Client: The target is a MarR family transcriptional regulator: MTTSSAPASSTPFYGKSHSPAEESVGYLMRKVMSSIRTQADAQLSTHDLTFAQWLPLFKISKCQAMTGQAAATVAVMARELETDAASMTRTLDRLEAKGLVLRERSTTDRRVVHVVLTPEGEAVAAKVPPVLAEVLNNHLRGFTRDEWQQLLSMLRRMLANGDAVRQEQQQQPPAA

The starting minibinder is: PPPPAMLLLLALLYADLARALAREIRARRRRGDDDDADEAEELEDDLRDAASYSRIFLRRFRRWMREYRRRRRRRRRR

Consultant: Every structure here, and every gain, loss or tie, is a computed estimate rather than a measurement.

Client: The first trial changes the binder's R to T at position 19, D to E at 49, Y to R at 53 and R to E at 59. What happens?

Consultant: It is a far poorer predicted binder, with no reliable placement on the target. In the parent, the best design so far, Y53 rests against target L55, P56 and L81, and R59 pairs with target E82. Putting charge into that greasy patch and reversing the charge facing E82 may both hurt.

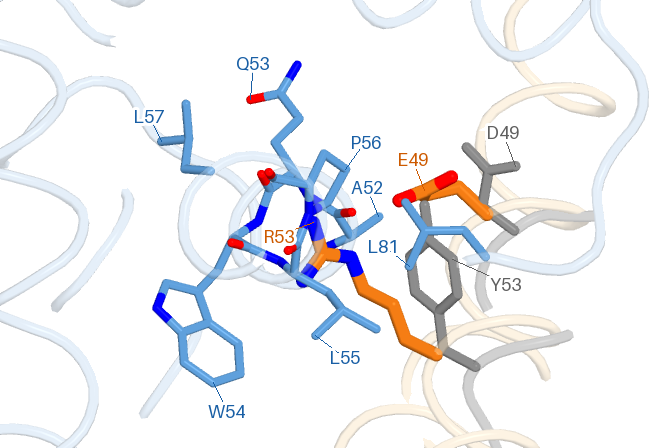
Y to R at 53 and D to E at 49, overlaid on the parent's pose near target L55, P56 and L81, with old side chains gray, new ones orange and target residues blue. Only one of the repeated predictions is pictured each time, with dashes for its possible hydrogen bonds; a bond that most other predictions lack is treated as absent in the text.

Client: What about L to F at position 12, Y to N at 14, D to F at 16 and R to M at 59?

Consultant: It ranks far lower, and its pose is uncertain. The changes remove the aromatic ring beside target F51 and the charges that pair with target R37 and E82, any of which could matter.

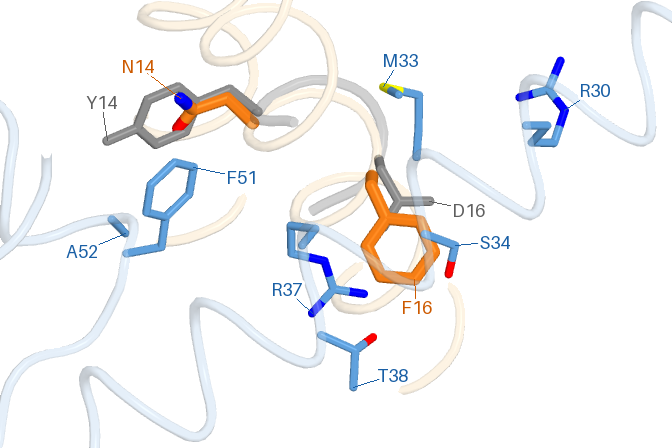
D to F at 16 and Y to N at 14, overlaid on the parent's pose near target R37 and F51.

Client: And D to L at position 49, in the second helix?

Consultant: The modelled interaction gets stronger, making this the new parent. A hydrogen bond to target T91 gives way to contact with target A52 and L81. This spot seems to suit a nonpolar side chain better than a carboxylate, which is costly to bury.

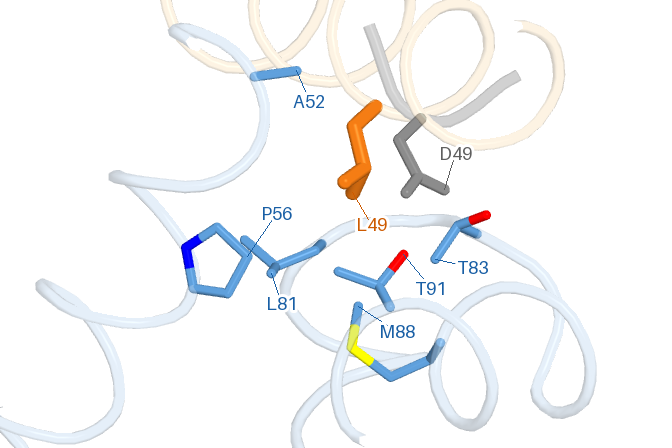
D to L at 49, near target A52, L81 and T91.

Client: Next come L to I at position 17, D to Q at 45, S to W at 52 and R to E at 59.

Consultant: That is predicted to bind much worse, with no dependable pose. The parent's D45 forms salt bridges with target R90 and R94, which neutral glutamine cannot. Tryptophan may also be too large where S52 meets the target backbone.

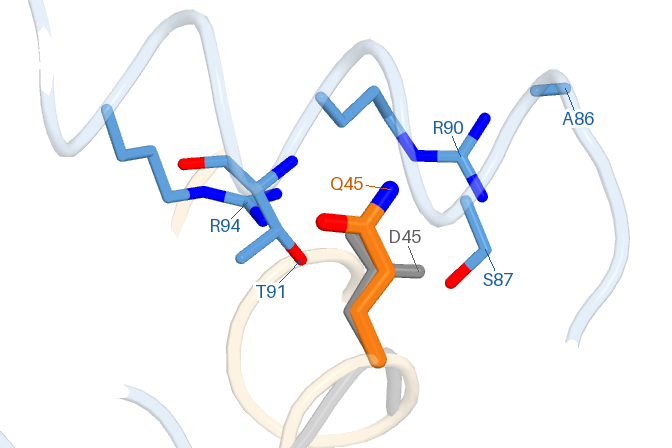
D to Q at 45, overlaid on the parent's pose near target S87, R90 and R94.

Client: How about P to S at position 1, L to N at 17, E to Q at 41 and Y to F at 53?

Consultant: This ranks higher, and all four carry forward. Binder F53 keeps target L55 and L81 but loses tyrosine's hydrogen bond to the target A52 backbone. N17 still touches target R37 and F51, Q41 stays beside target R90 without a salt bridge, and position 1 makes no steady contact. These contacts don't explain the gain.

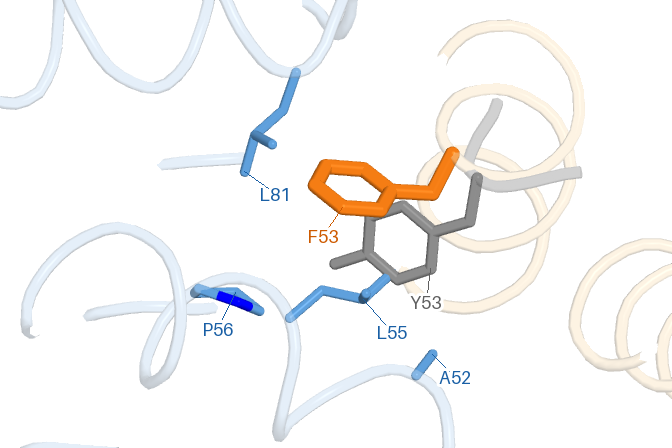
Y to F at 53, near target A52, L55 and L81.

Client: Then A to L at position 5, L to M at 49, I to L at 56 and R to P at 73?

Consultant: It is a better predicted binder and becomes the parent. Flexible M49 reaches target A52, T83 and T91, where leucine met P56 and L81. Binder L5 newly grazes target L152, R156 and L159, L56 keeps isoleucine's partners, and P73 lies in a loop without steady contact. Improved packing is plausible, but no single change can take the credit.

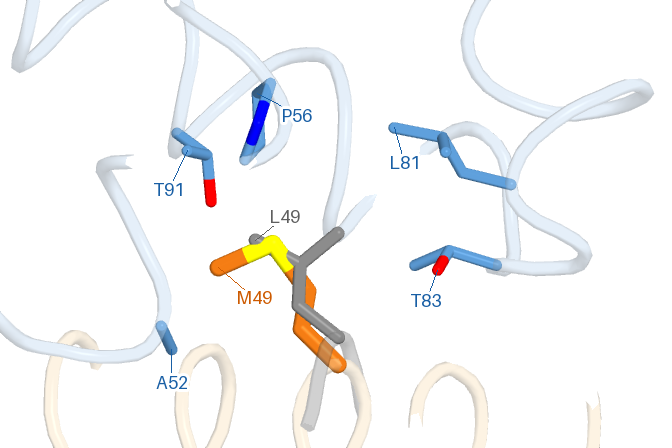
L to M at 49, near target A52, L81, T83 and T91.

Client: What does N to M at position 17, in the first helix, do?

Consultant: The design ranks lower. Both side chains touch target R37 and F51, so the local contacts leave the drop unexplained.

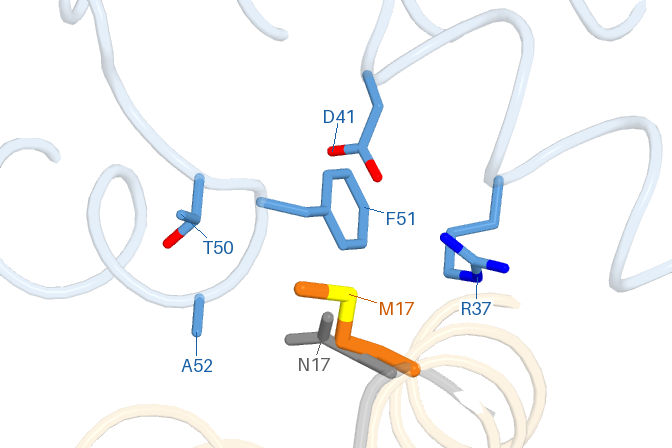
N to M at 17, near target R37 and F51.

Client: Take P to R at position 3, L to W at 5, D to H at 16 and Q to M at 41.

Consultant: The modelled interaction weakens. Binder W5 finds target L136 and M41 stays against target R90, but H16 lacks aspartate's salt bridge to target R37. Binder R69 also loses its pairing with target D163, so lost charge pairs may contribute.

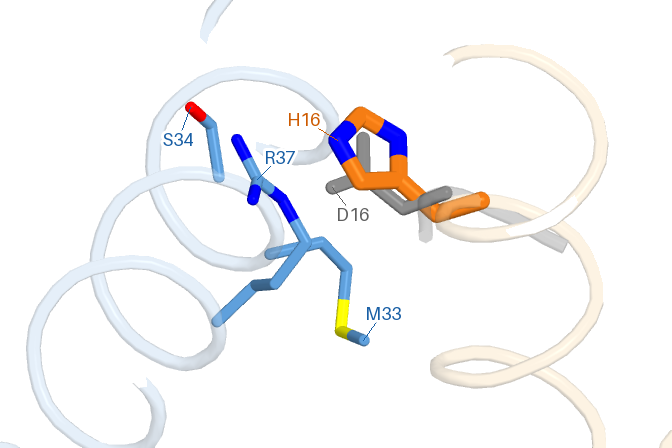
D to H at 16, near target S34 and R37.

Client: And S to A at position 52 alone?

Consultant: It is predicted to bind worse. Serine, in the second helix, hydrogen bonds to the backbone of the target's loop residue E82, whereas alanine only brushes target L81 and T83. The hydroxyl probably anchors the helix to that loop.

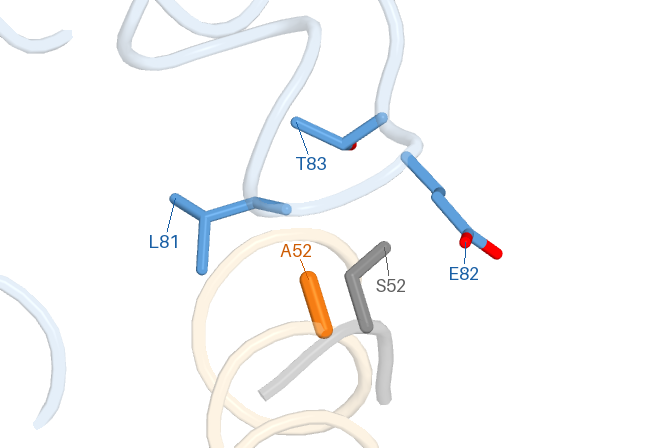
S to A at 52, near target L81, E82 and T83.

Client: What of L to Q at position 9, A to L at 20, L to Y at 56 and F to A at 57?

Consultant: It ranks much lower. Binder Q9 loses target M33, Y56 leaves target L81 and E82, and A57 cannot reach target L55, while L20 adds little. Thinner nonpolar packing on both helices is the likely cost.

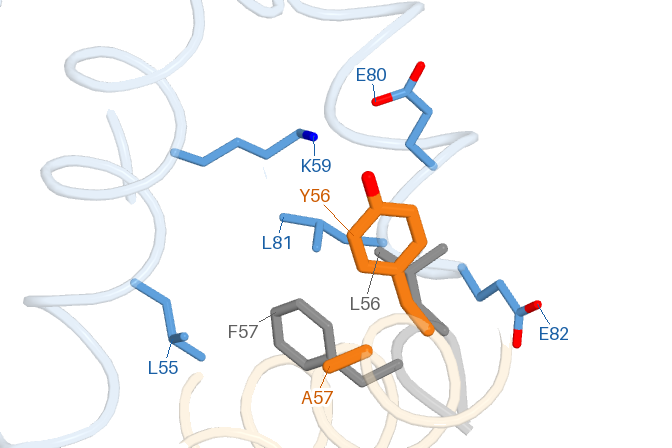
L to Y at 56 and F to A at 57, near target L55, L81 and E82.

Client: Now L to I at position 13, N to Q at 17, D to E at 38 and M to L at 49.

Consultant: This is a much poorer predicted binder. Binder Q17 gains a hydrogen bond to target R37, and E38 a salt bridge to target R94. However, I13 loses target M33, Q17 loses F51, and L49 loses A52 and T83. The polar gains apparently cannot replace that packing.

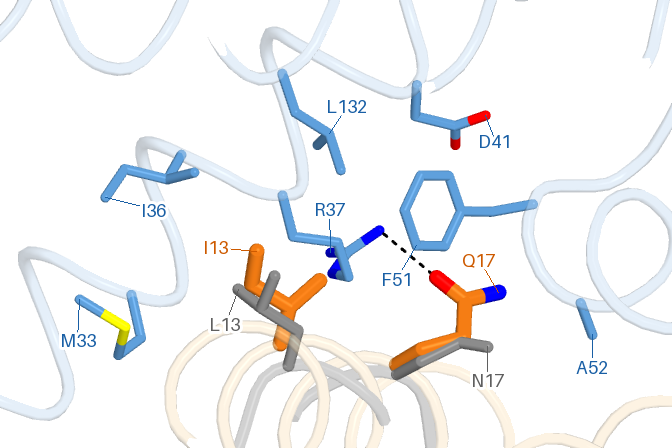
L to I at 13 and N to Q at 17, near target M33, R37 and F51.

Client: What follows from L to P at position 9, Q to S at 41, D to N at 46 and R to G at 59?

Consultant: The ranking falls steeply, and no trustworthy pose emerges. Proline may disrupt the first helix where L9 meets target M33 and L136. Glycine also favors helices poorly and removes the salt bridge to target E82.

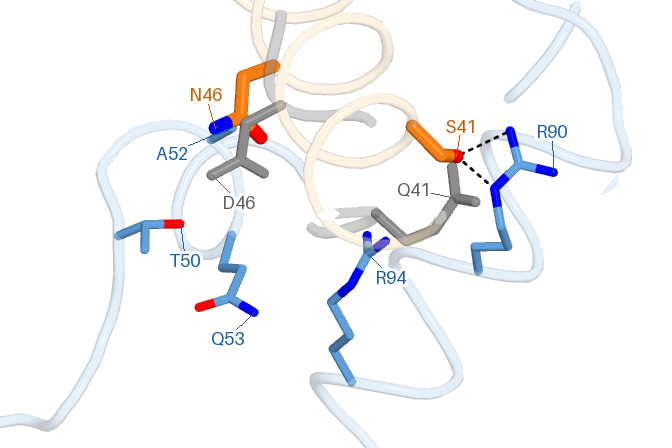
D to N at 46 and Q to S at 41, near target T50, A52 and R90.

Client: And L to Q at position 13, D to N at 38, D to E at 45 and F to I at 57?

Consultant: It is predicted to bind far worse, without a settled placement. The parent's L13 nestles among target M33, I36, R37 and F51, a largely nonpolar site that glutamine probably suits badly. Lengthening D45 could also disturb its pairing with the target arginines.

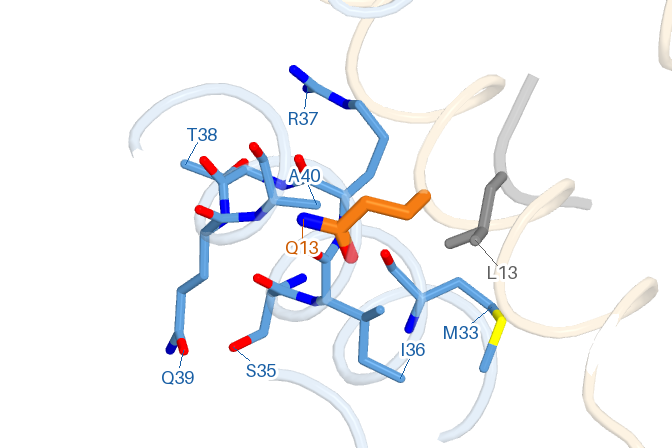
L to Q at 13, overlaid on the parent's pose near target M33, I36 and R37.

Client: How about L to I at position 8, L to W at 13, Y to W at 14 and N to E at 17?

Consultant: The modelled interaction gets much weaker. Binder W13 additionally reaches target A40 and L132, and I8 meets target L159, but W14 loses target W54. Binder E17 pairs with target R37 while sitting near negatively charged target D41. Crowding or repulsion may outweigh the added contact.

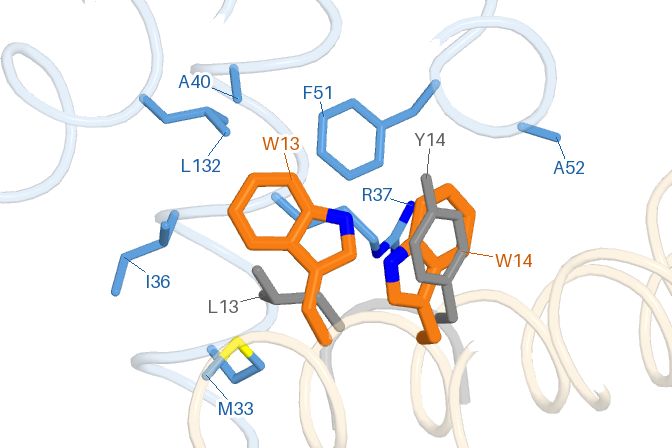
L to W at 13 and Y to W at 14, near target I36, F51 and L132.

Client: What about just Y to F at position 14?

Consultant: It ranks about level, so the parent stays. Hydrogen bonds to target W54 and the F51 backbone disappear, but the ring still lies against both and adds target L55. Packing seems sufficient here.

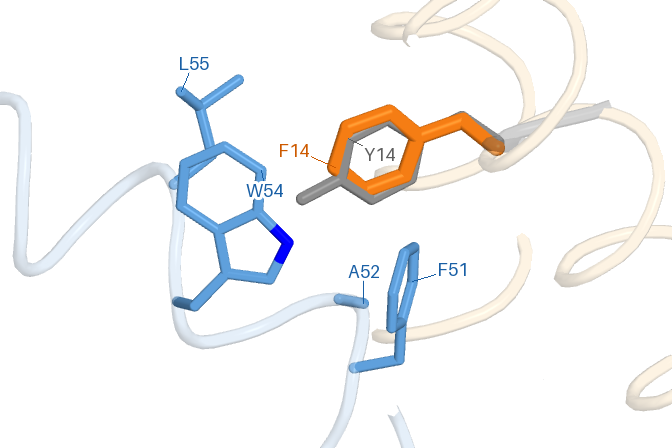
Y to F at 14, near target F51, W54 and L55.

Client: And L to F at position 10, in the same helix?

Consultant: Predicted binding is essentially unchanged, and leucine is kept. Phenylalanine retains target W54 and adds L132, while binder Y14 loses W54, so the effects may cancel.

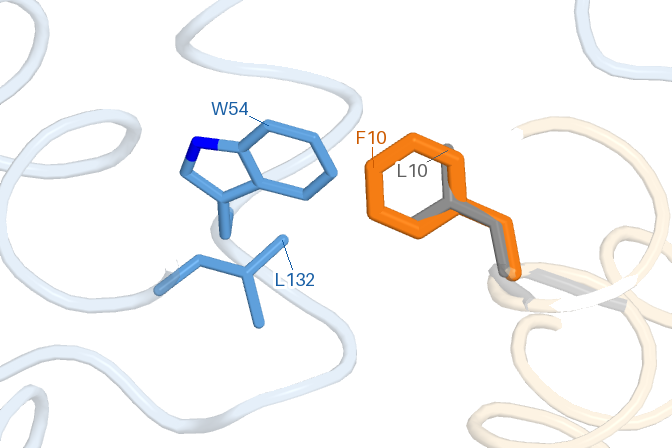
L to F at 10, near target W54 and L132.

Client: Next are L to V at position 9, L to D at 12, E to D at 42 and D to P at 46.

Consultant: This ranks far lower, with no credible pose. The parent's L9 and L12 both cover target M33, which shorter valine and charged aspartate probably do poorly. Proline may bend the second helix where D46 hydrogen bonds to target T50.

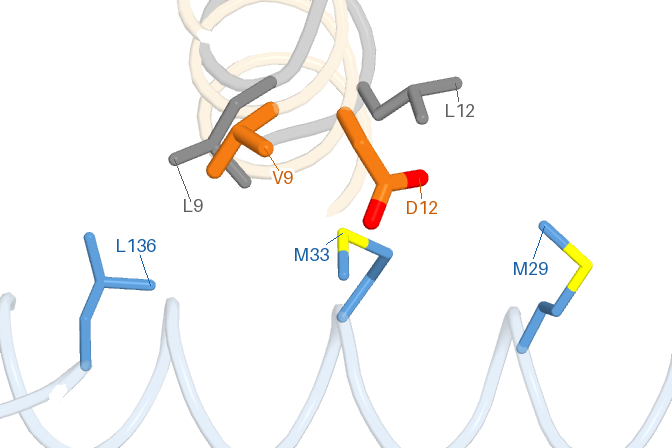
L to V at 9 and L to D at 12, overlaid on the parent's pose near target M33 and L136.

Client: And E to Q at position 42 by itself?

Consultant: It ranks about the same and is not carried forward. Glutamine keeps the second helix's hydrogen bond to target Q53 and contact with R94, so the lost salt bridge to target K98 looks dispensable.

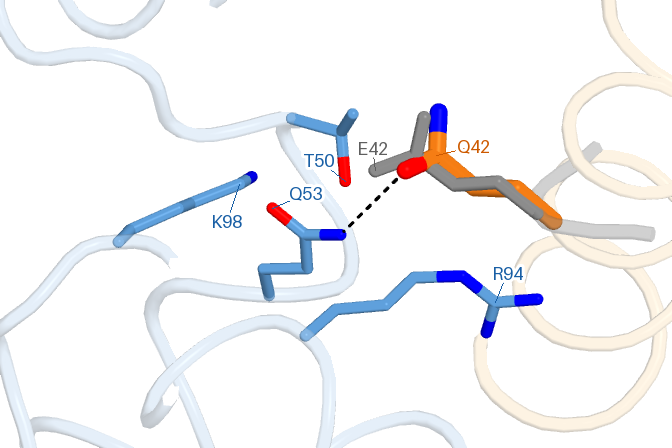
E to Q at 42, near target Q53, R94 and K98.

Client: Which design comes out best overall?

Consultant: The one from the sixth trial, a far better predicted binder than the start, with a confidently modelled interface: SPPPLMLLLLALLYADNARALAREIRARRRRGDDDDADEAQELEDDLRMAASFSRLFLRRFRRWMREYRRRRPRRRRR

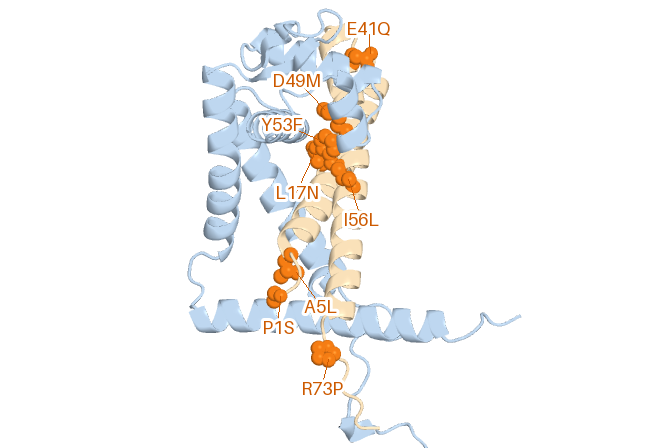
The final complex, with the target pale blue, the binder pale orange and side chains that differ from the start as orange spheres.

Client: So what does this target want from a binder?

Consultant: The predictions favor nonpolar packing from both helices, edged with polar contacts. On the first, that means leucines at 9, 12 and 13 around target M33, L or F at 10 and Y or F at 14 by target W54, and N over M at 17. On the second, it means M or L at 49, F53, L56 and F57 along target A52, L55 and L81, with S52 bonding to the target backbone.

The best design also pairs D16, D45 and R59 with target R37, R90 and R94, and E82, respectively, while position 42 accepts E or Q. The predictions disfavor charged or polar replacements for the packing leucines and aromatics, prolines within helices and tryptophans at 13 and 14. Those warnings, like the value of the three charged positions, rest on grouped changes and are less certain than the single-change results.